# Changing an antibody Fv against ubiquitin-40S ribosomal protein S31

The surface covered by the binder was a partly hydrophobic helix, the loop that followed it and a neighbouring patch of arginines. It belonged to ubiquitin-40S ribosomal protein S31 of *Anaeramoeba flamelloides*, of which the sequence below may be one domain. All structures and binding changes described here were computed, not observed in experiments.

Target sequence: MKIYIITERARTITLEVADSTEIMHIKLQIMINEGTPIELQKIVFNEEELEENRTLKSYNIVNESTLYLFRLERQVGEADMTDERKVFETFENL

Starting Fv: VH: QVQLQQSGPELVRPGVSVKISCKGSGYILKYELTHWVKQSHAESLEWIGVISDTYGLPNYNQKFKDKATMTVDISSSTAYLELARLTSEDSAIYYCARRLYGTNTLGYWGQGTLVTVSS VL: DIVMTQTPKFLLVSAGDKVTITCKASQSIDDDLTWYQQKPGQSPKLLIYYASTRYAGVPDRFTGSGYGTDFTFTISTVQAEDLAVYFCQQDYDIPLTFGGGTKVEIK

Folding the sequences together gives this model.
């Protein structure tokens, strides 16, 4: 089925998906096609923010449905991200 | 720290295919992407495309659509670039790269794989 | 495709000189511009992203500025170890595109 993503740049992204497709997969396709980093994506359908672990079907998203993409505020100077990466390496060393 | 290890150099004849690997180590982002970049000479970098390591979803630069095939093996954290029907114009260094968290900035680069197509 | 025009192509300078490299995009890319350093025999190394944000561990002598179409990269006091090719790159839209590079040599 086809769904439409309207972005803040007023561009429309068309995705060919299944109703069993997870929201996480939609976010990945948006990042690949439009470029908004996944961590900055907020996707809304019928005024509800979509959770990554649910399917399109669970939100009653059907063929030709329109979803809205909002970009969360960019966190410049990801110094805290560098520290978080150190934490992940520590877990790997356990 | 994230490290990207690429397969070794390739010396091949025209008309064959080559498959380059890129294995990630260190920590992995929840939604990891692998980019591929061609360097034909010291001052020529070209983006080949990007692939989702999680789902194997690719997006190709149209210039490379009929030349390159990107794939992933999720279980081994390894991305692959296959180059088909090689010519001398495909002789280059090929890099894999990964983004900084929360950005599209390519902060982590493999060491590069030299592909030489002998005539 | 967004064309990135980088100038100059080549600089021969003395240690201690100021290096200035410019990059012009064929359309606005906001601040989605990255500068890389590539030393001989090495992979590209991230220096600056978002036009002006230095990556962790990058010396203060490397600076970037600009927004929209016109971007500038500066090495305030060049050192012998800065011998490299420098690239700009935009990530505003796919395909990602690079400038043609600037080879900096130290005499």

Residues were numbered sequentially along each chain; binder residues are marked heavy or light. Each design was built on, and compared with, the parent sequence, meaning the best one found up to that point.

## Light p.Asp93Glu + p.Ile94Leu

Light p.Asp93Glu + p.Ile94Leu moved predicted binding neither up nor down. In CDR-L3, light Asp93 had formed a salt bridge with target Arg11, which the longer glutamate did not keep, while leucine, like isoleucine, only grazed target Ile32. The binder shifted, and light Tyr92 lost its backbone hydrogen bond to target Arg9. These peripheral contacts appeared dispensable, and the parent sequence was retained.

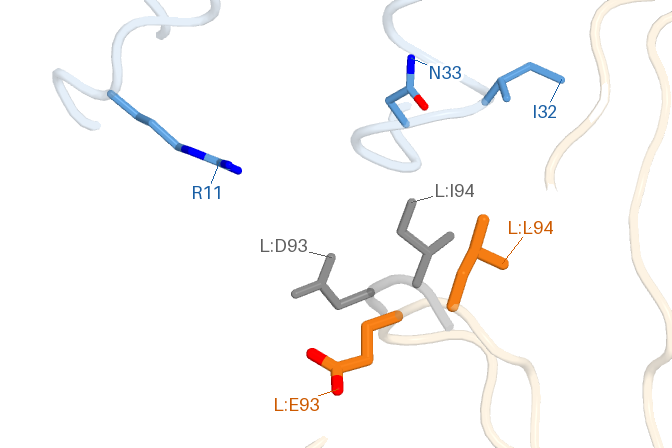
Light p.Asp93Glu + p.Ile94Leu beside target Arg11, Ile32 and Asn33, with old side chains in gray, new ones in orange and target residues in blue. These views use one predicted model apiece and draw its polar contacts as dashes; the discussion ignores those that don't recur across predictions.

## Heavy p.Leu33Phe + p.Gly102Pro

Heavy p.Leu33Phe + p.Gly102Pro greatly weakened predicted binding and was discarded. Heavy Leu33, in CDR-H1, had rested on target Met31 and Ile32, and the backbone of heavy Gly102, in CDR-H3, had hydrogen-bonded to target Glu39. Phenylalanine needs more room, and proline stiffens a loop and lacks an amide hydrogen. Either could have been responsible, but the complex could not be modelled reliably enough to tell.

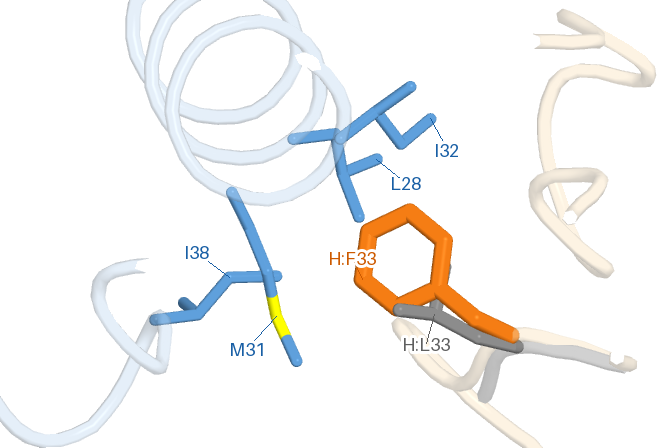
Heavy p.Leu33Phe, with the variant overlaid on the parent's pose, near target Leu28, Met31, Ile32 and Ile38.

## Heavy p.Tyr27Leu + p.Asn59Ser + p.Thr103Ser + p.Asn104Lys

With heavy p.Tyr27Leu + p.Asn59Ser + p.Thr103Ser + p.Asn104Lys, the binder was predicted to perform like the parent sequence, although in a different pose. Heavy position 27 moved from target Phe88 to Glu84 and Arg85. Heavy Ser59 lost the asparagine's hold on target Ile32, and heavy position 103 remained marginal. Heavy Lys104 hydrogen-bonded to the backbone of target Asn33 instead of Gly35, but brought positive charge near target Arg9 and Arg11. Gains and losses may have cancelled, and none of the changes was kept.

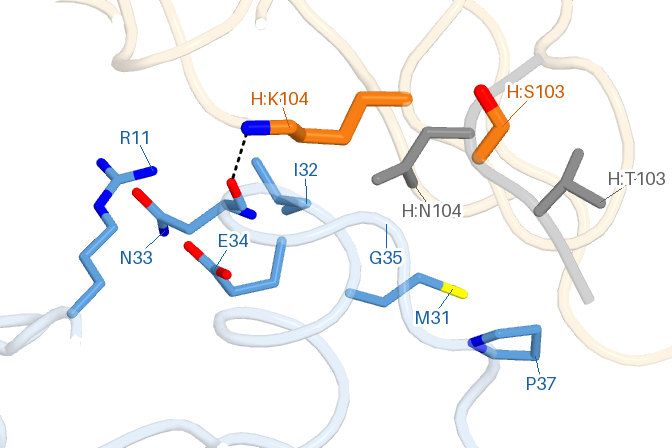
Heavy p.Thr103Ser + p.Asn104Lys beside target Arg11, Asn33, Glu34, Gly35 and Pro37.

## Heavy p.Ser52Glu + p.Arg99Lys

Given heavy p.Ser52Glu + p.Arg99Lys, binding was expected to be essentially unaltered. In CDR-H2, heavy Glu52 lay against target Ile32, which serine had scarcely reached. In CDR-H3, heavy Lys99 gave up the arginine's packing on target Met31 but preserved the salt bridge to target Glu39, suggesting that either positive side chain could serve there. The parent sequence stood.

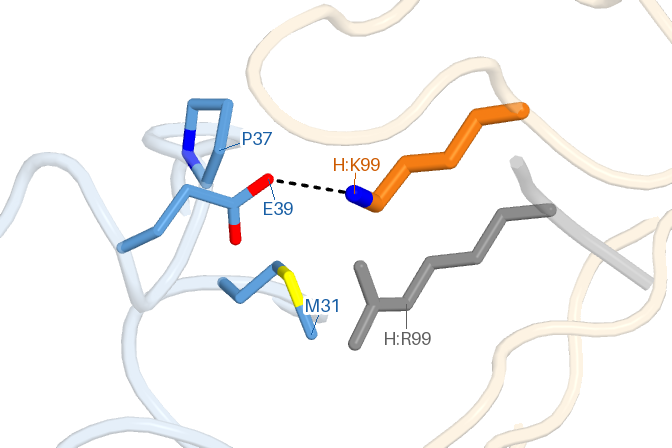
Heavy p.Arg99Lys with target Met31, Pro37 and Glu39.

## Heavy p.Pro58Ser + p.Asn104Gln

Heavy p.Pro58Ser + p.Asn104Gln sent predicted binding sharply upward, and both changes entered the parent sequence. Heavy Asn104 had hydrogen-bonded to the backbone of target Gly35 and leaned on Pro37. Glutamine, one methylene longer and still neutral, kept those contacts and also reached the backbone of target Met31.

Heavy Ser58 only brushed target Ile32, but its neighbour, heavy Leu57, now settled on target Leu28 and Ile32. Removing the proline may have freed CDR-H2 to fit the helix, though the two contributions could not be separated.

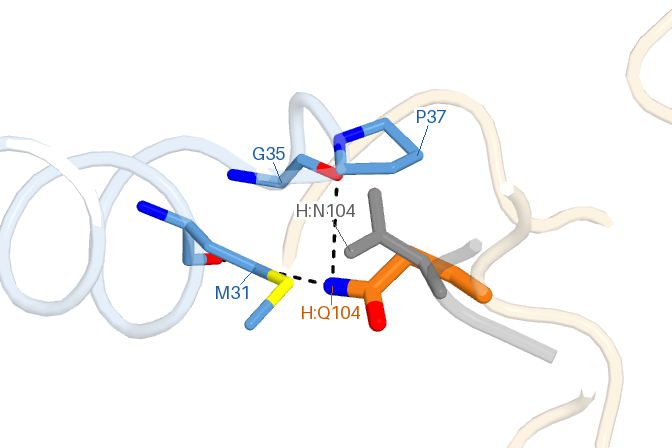
Heavy p.Asn104Gln with target Met31, Gly35 and Pro37.

## Heavy p.Tyr55Phe and light p.Tyr92Gln

Heavy p.Tyr55Phe + light p.Tyr92Gln left predicted binding about where it was and was not adopted. Without the hydroxyl, heavy position 55 lost a hydrogen bond to target Glu22, yet its ring still covered target His25 and Leu28. Light Gln92 let go of target Arg9, and heavy Gln104 lost its bond to target Met31. None of these lost contacts seemed essential.

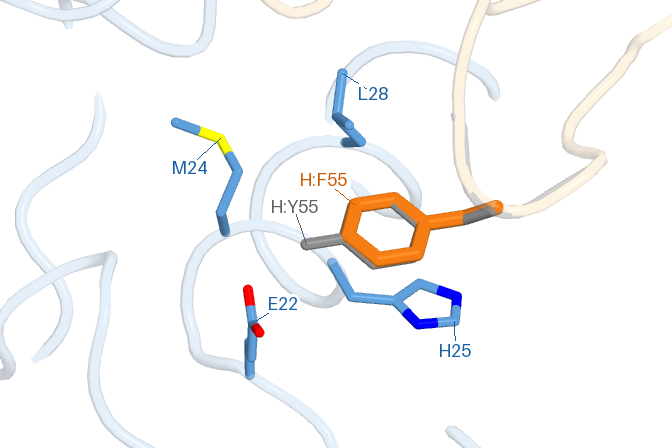
Heavy p.Tyr55Phe with target Glu22, His25 and Leu28.

## Heavy p.Lys30Leu and light p.Tyr92Phe

The design carrying heavy p.Lys30Leu + light p.Tyr92Phe roughly matched the parent sequence in predicted binding. Heavy Leu30 kept the main-chain hydrogen bond to target Arg85 and added packing on Arg85 and Phe88. Light Phe92 stayed against target Arg9 without the earlier hydrogen bond. The extra contact near the target's C-terminus brought no net benefit, and neither change was kept.

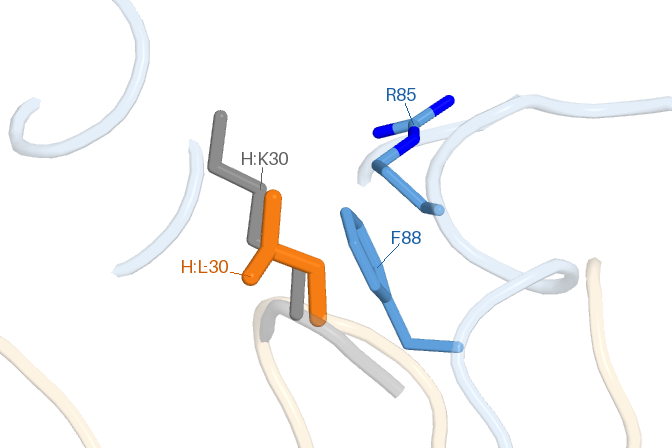
Heavy p.Lys30Leu with target Arg85 and Phe88.

## Heavy p.Tyr55Val + p.Tyr101Glu

For heavy p.Tyr55Val + p.Tyr101Glu, the model expected greatly diminished binding. Heavy Tyr101 had lain against target Glu39, so glutamate placed two negative charges together. Heavy Val55 still touched target His25 and Leu28, but with a smaller side chain and no bond to Glu22. The binder shifted and shed contacts with target Ile32, Arg85 and Lys86. Repulsion was a plausible cause, perhaps compounded by loss of the ring at heavy 55. The pair was rejected.

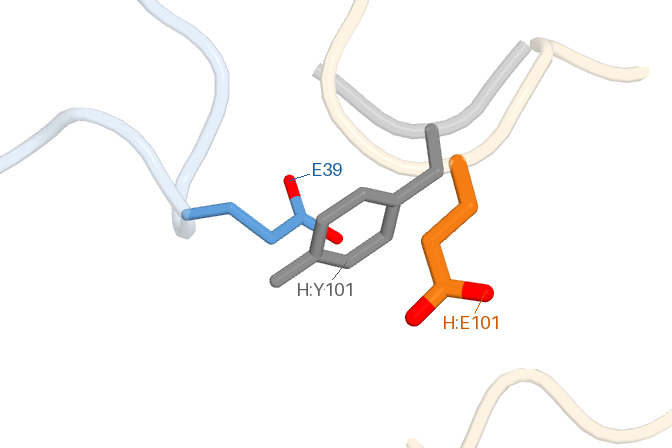
Heavy p.Tyr101Glu beside target Glu39, with the parent overlaid on the new pose.

## Heavy p.Ile28Thr + p.Leu57Ile

After heavy p.Ile28Thr + p.Leu57Ile, predicted binding showed no clear movement, and the parent sequence remained. Heavy Thr28 lost the isoleucine's contact with target Phe91, and nearby contacts with target Arg85 and Lys86 also disappeared. Heavy Ile57 kept the leucine's packing on target Leu28, Gln29 and Ile32 and added His25. Either aliphatic isomer apparently suited this face of the helix.

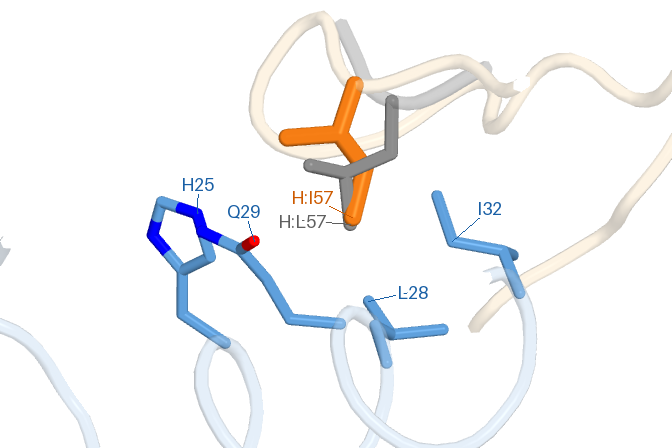
Heavy p.Leu57Ile with target His25, Leu28, Gln29 and Ile32.

## Heavy p.Leu29Pro + p.Ser52Asp + p.Gly107Ala and light p.Asp93Glu

Heavy p.Leu29Pro + p.Ser52Asp + p.Gly107Ala, together with light p.Asp93Glu, strengthened predicted binding, and all four were carried forward. Heavy Pro29 gave up the leucine's contact with target Lys86, heavy Asp52 packed on target Leu28 where serine had only grazed it, and heavy position 107 still had no stable partner. This time light Glu93 retained the salt bridge to target Arg11.

The pose shifted, bringing light Ile94 onto target Glu34 and Gly35, while hydrogen bonds to target Glu22, Met31 and Arg85 were lost. A better overall seating may have outweighed those losses, but no single change could be credited.

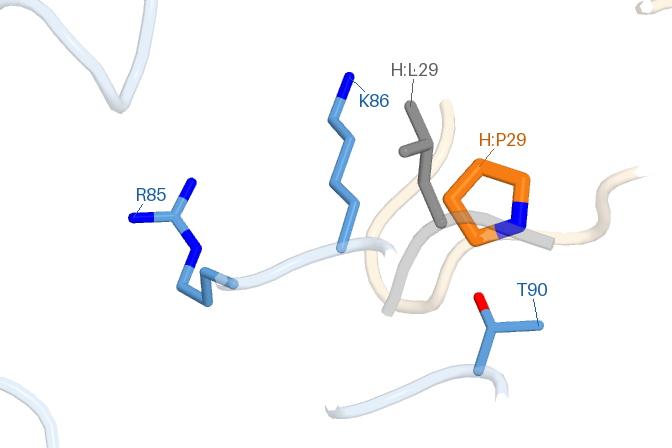
Heavy p.Leu29Pro near target Arg85, Lys86 and Thr90.

## Heavy p.Asp52Ser + p.Tyr55Glu

With heavy p.Asp52Ser + p.Tyr55Glu, the binder was predicted to underperform the parent sequence, which was kept. The restored heavy Ser52 still packed on target Leu28, whereas heavy Glu55 lost the tyrosine's contacts with target His25 and Leu28. A charged, flexible side chain was probably a poor substitute for a ring on this surface, although the reversion may also have contributed.

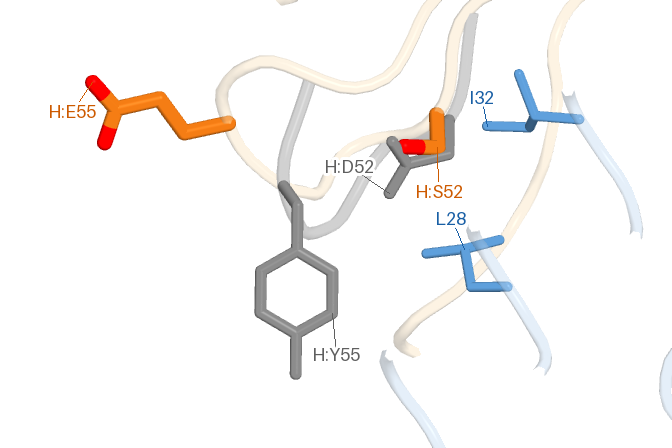
Heavy p.Asp52Ser + p.Tyr55Glu near target Leu28 and Ile32, with the parent overlaid on the new pose.

## Heavy p.Leu33Phe + p.Gln104Tyr

Given heavy p.Leu33Phe + p.Gln104Tyr, expected binding was much diminished, and the design was set aside. Heavy Phe33 reached target Leu28 and Ile38 as well as Met31 and Ile32. Heavy Tyr104 packed on target Met31 and Gly35 but lacked the glutamine's hydrogen bond to the Gly35 backbone. The binder shifted, separating heavy Leu57 from target Leu28 and light Asp32 from target Arg71. The larger rings may have gained local contact at the expense of the wider fit.

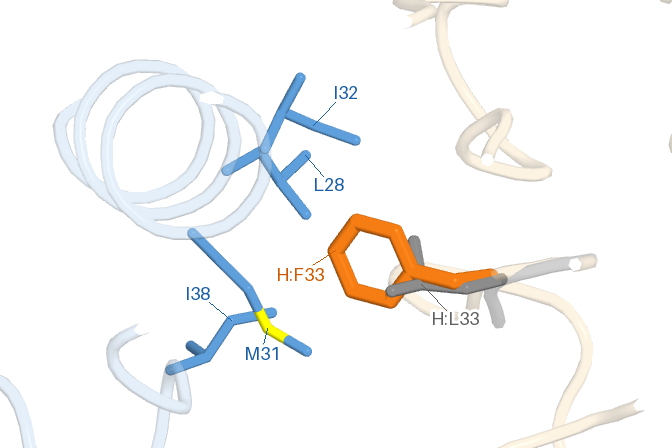
Heavy p.Leu33Phe with target Leu28, Met31, Ile32 and Ile38.

## Heavy p.Ile28Thr and light p.Ile94Leu

Heavy p.Ile28Thr + light p.Ile94Leu moved predicted binding upward and gave a new parent sequence. Heavy position 28 had no lasting target contact before or after, and light Leu94 covered target Glu34 and Gly35 as isoleucine had. The pose shifted, and heavy Asn59 gained a hydrogen bond to the backbone of target Asn33, which may have helped. The changed residues' own contacts did not explain the gain. Both changes had appeared in earlier neutral designs, so their effect probably depended on the surrounding sequence.

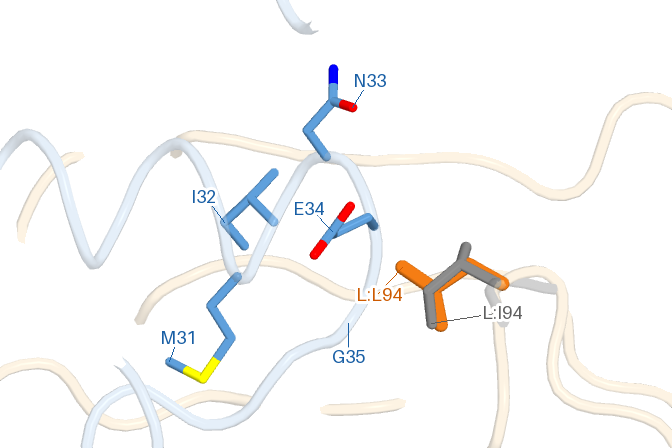
Light p.Ile94Leu beside target Asn33, Glu34 and Gly35.

## Heavy p.Tyr27Pro + p.Leu33Tyr + p.Asp52Leu and light p.Leu94Phe

Heavy p.Tyr27Pro + p.Leu33Tyr + p.Asp52Leu, combined with light p.Leu94Phe, weakened predicted binding and was not retained. Heavy Pro27 gained contact with target Val87, heavy Tyr33 extended to target Leu28, and heavy Leu52 lay on Leu28 as aspartate had. Light Phe94 added packing on target Ile32 and a main-chain hydrogen bond to Glu34. These added contacts did not account for the decline, but an aromatic residue at heavy 33 had again accompanied a loss.

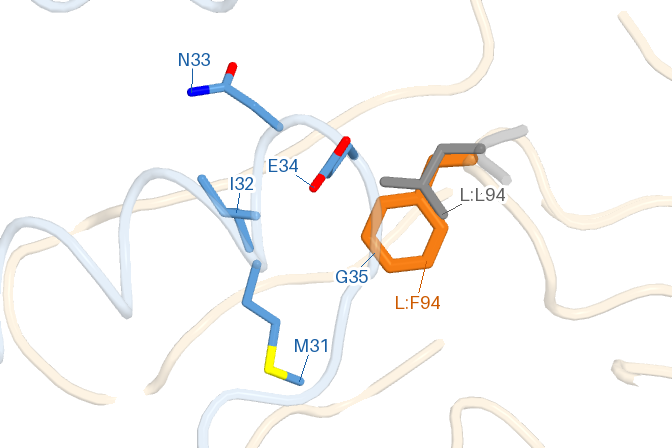
Light p.Leu94Phe with target Ile32, Glu34 and Gly35.

## Heavy p.Arg99Phe and light p.Asp30Asn

The design bearing heavy p.Arg99Phe + light p.Asp30Asn fell far short of the parent sequence in predicted binding and was dropped. Heavy Phe99 kept neither the salt bridge to target Glu39 nor the packing on Met31. Light Asn30 lost only a faint contact with target Arg9. The binder shifted, and heavy Tyr31 left target Met24. Because lysine had been tolerated at heavy 99, the missing positive charge was the likeliest explanation.

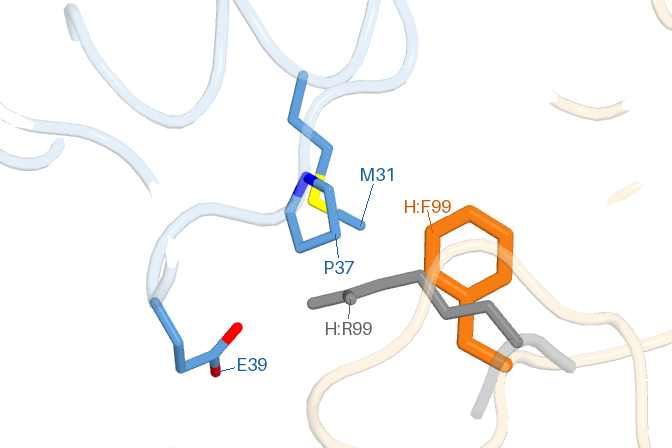
Heavy p.Arg99Phe with target Met31, Pro37 and Glu39.

## Heavy p.Asp52Trp + p.Arg99Phe

For heavy p.Asp52Trp + p.Arg99Phe, greatly reduced binding was expected, and the parent sequence was retained. No trustworthy pose emerged, so the new contacts were unknown. Phenylalanine again removed the charge that had paired with target Glu39, and tryptophan may have been too large for the space heavy Asp52 had occupied beside target Leu28.

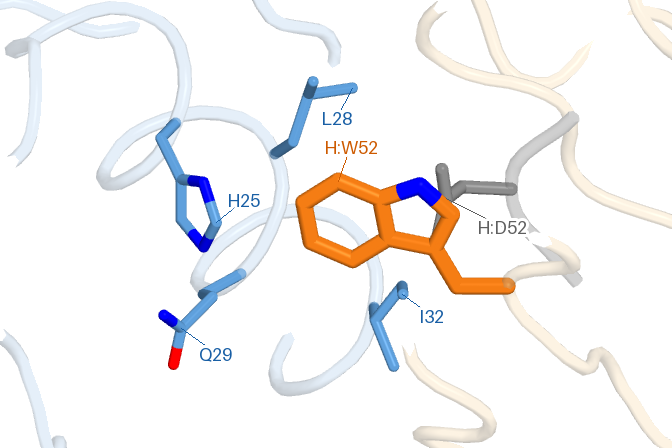
Heavy p.Asp52Trp near target His25, Leu28, Gln29 and Ile32.

## The resulting Fv

The best design carried heavy p.Ile28Thr + p.Leu29Pro + p.Ser52Asp + p.Pro58Ser + p.Asn104Gln + p.Gly107Ala and light p.Asp93Glu + p.Ile94Leu. Its predicted binding was far better than that of the starting Fv, and its interface was modelled with confidence.

Final Fv: VH: QVQLQQSGPELVRPGVSVKISCKGSGYTPKYELTHWVKQSHAESLEWIGVIDDTYGLSNYNQKFKDKATMTVDISSSTAYLELARLTSEDSAIYYCARRLYGTQTLAYWGQGTLVTVSS VL: DIVMTQTPKFLLVSAGDKVTITCKASQSIDDDLTWYQQKPGQSPKLLIYYASTRYAGVPDRFTGSGYGTDFTFTISTVQAEDLAVYFCQQDYELPLTFGGGTKVEIK

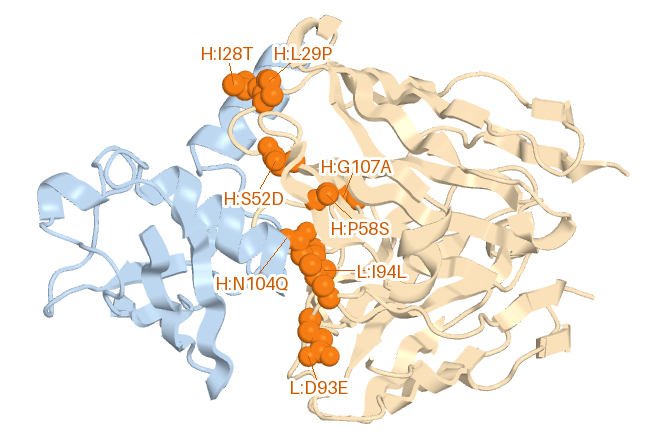
The whole final complex, with the target in pale blue, the binder in pale orange and side chains that differ from the start as orange spheres.

## What the target asked of a binder

Every design combined changes, so preferences at single positions remained inferences. Over the target helix from Met24 to Ile32, where heavy Tyr31 also packed, the predictions favored leucine at heavy 33, an aromatic ring at heavy 55 and leucine or isoleucine at heavy 57. Compact aspartate was retained at heavy 52.

At the end of the helix, they favored neutral amides able to bond to the target backbone: heavy Asn59 at Ile32 and Asn33, and heavy Gln104 at Gly35, with light Leu94 alongside. Target Glu39 was best met by a positive side chain at heavy 99, with tyrosine at heavy 101. Light Asp31 and Asp32 paired with target Arg9, Arg71 and Arg74, and light Tyr50 lay against Arg74, although these three positions were never varied.

The predictions disfavored designs with aromatic residues at heavy 33, 99 or 104, tryptophan at heavy 52, valine or glutamate at heavy 55, proline at heavy 102, or negative charge facing target Glu39. They favored a close fit to the helix and matched charges over simply adding larger side chains and more contacts.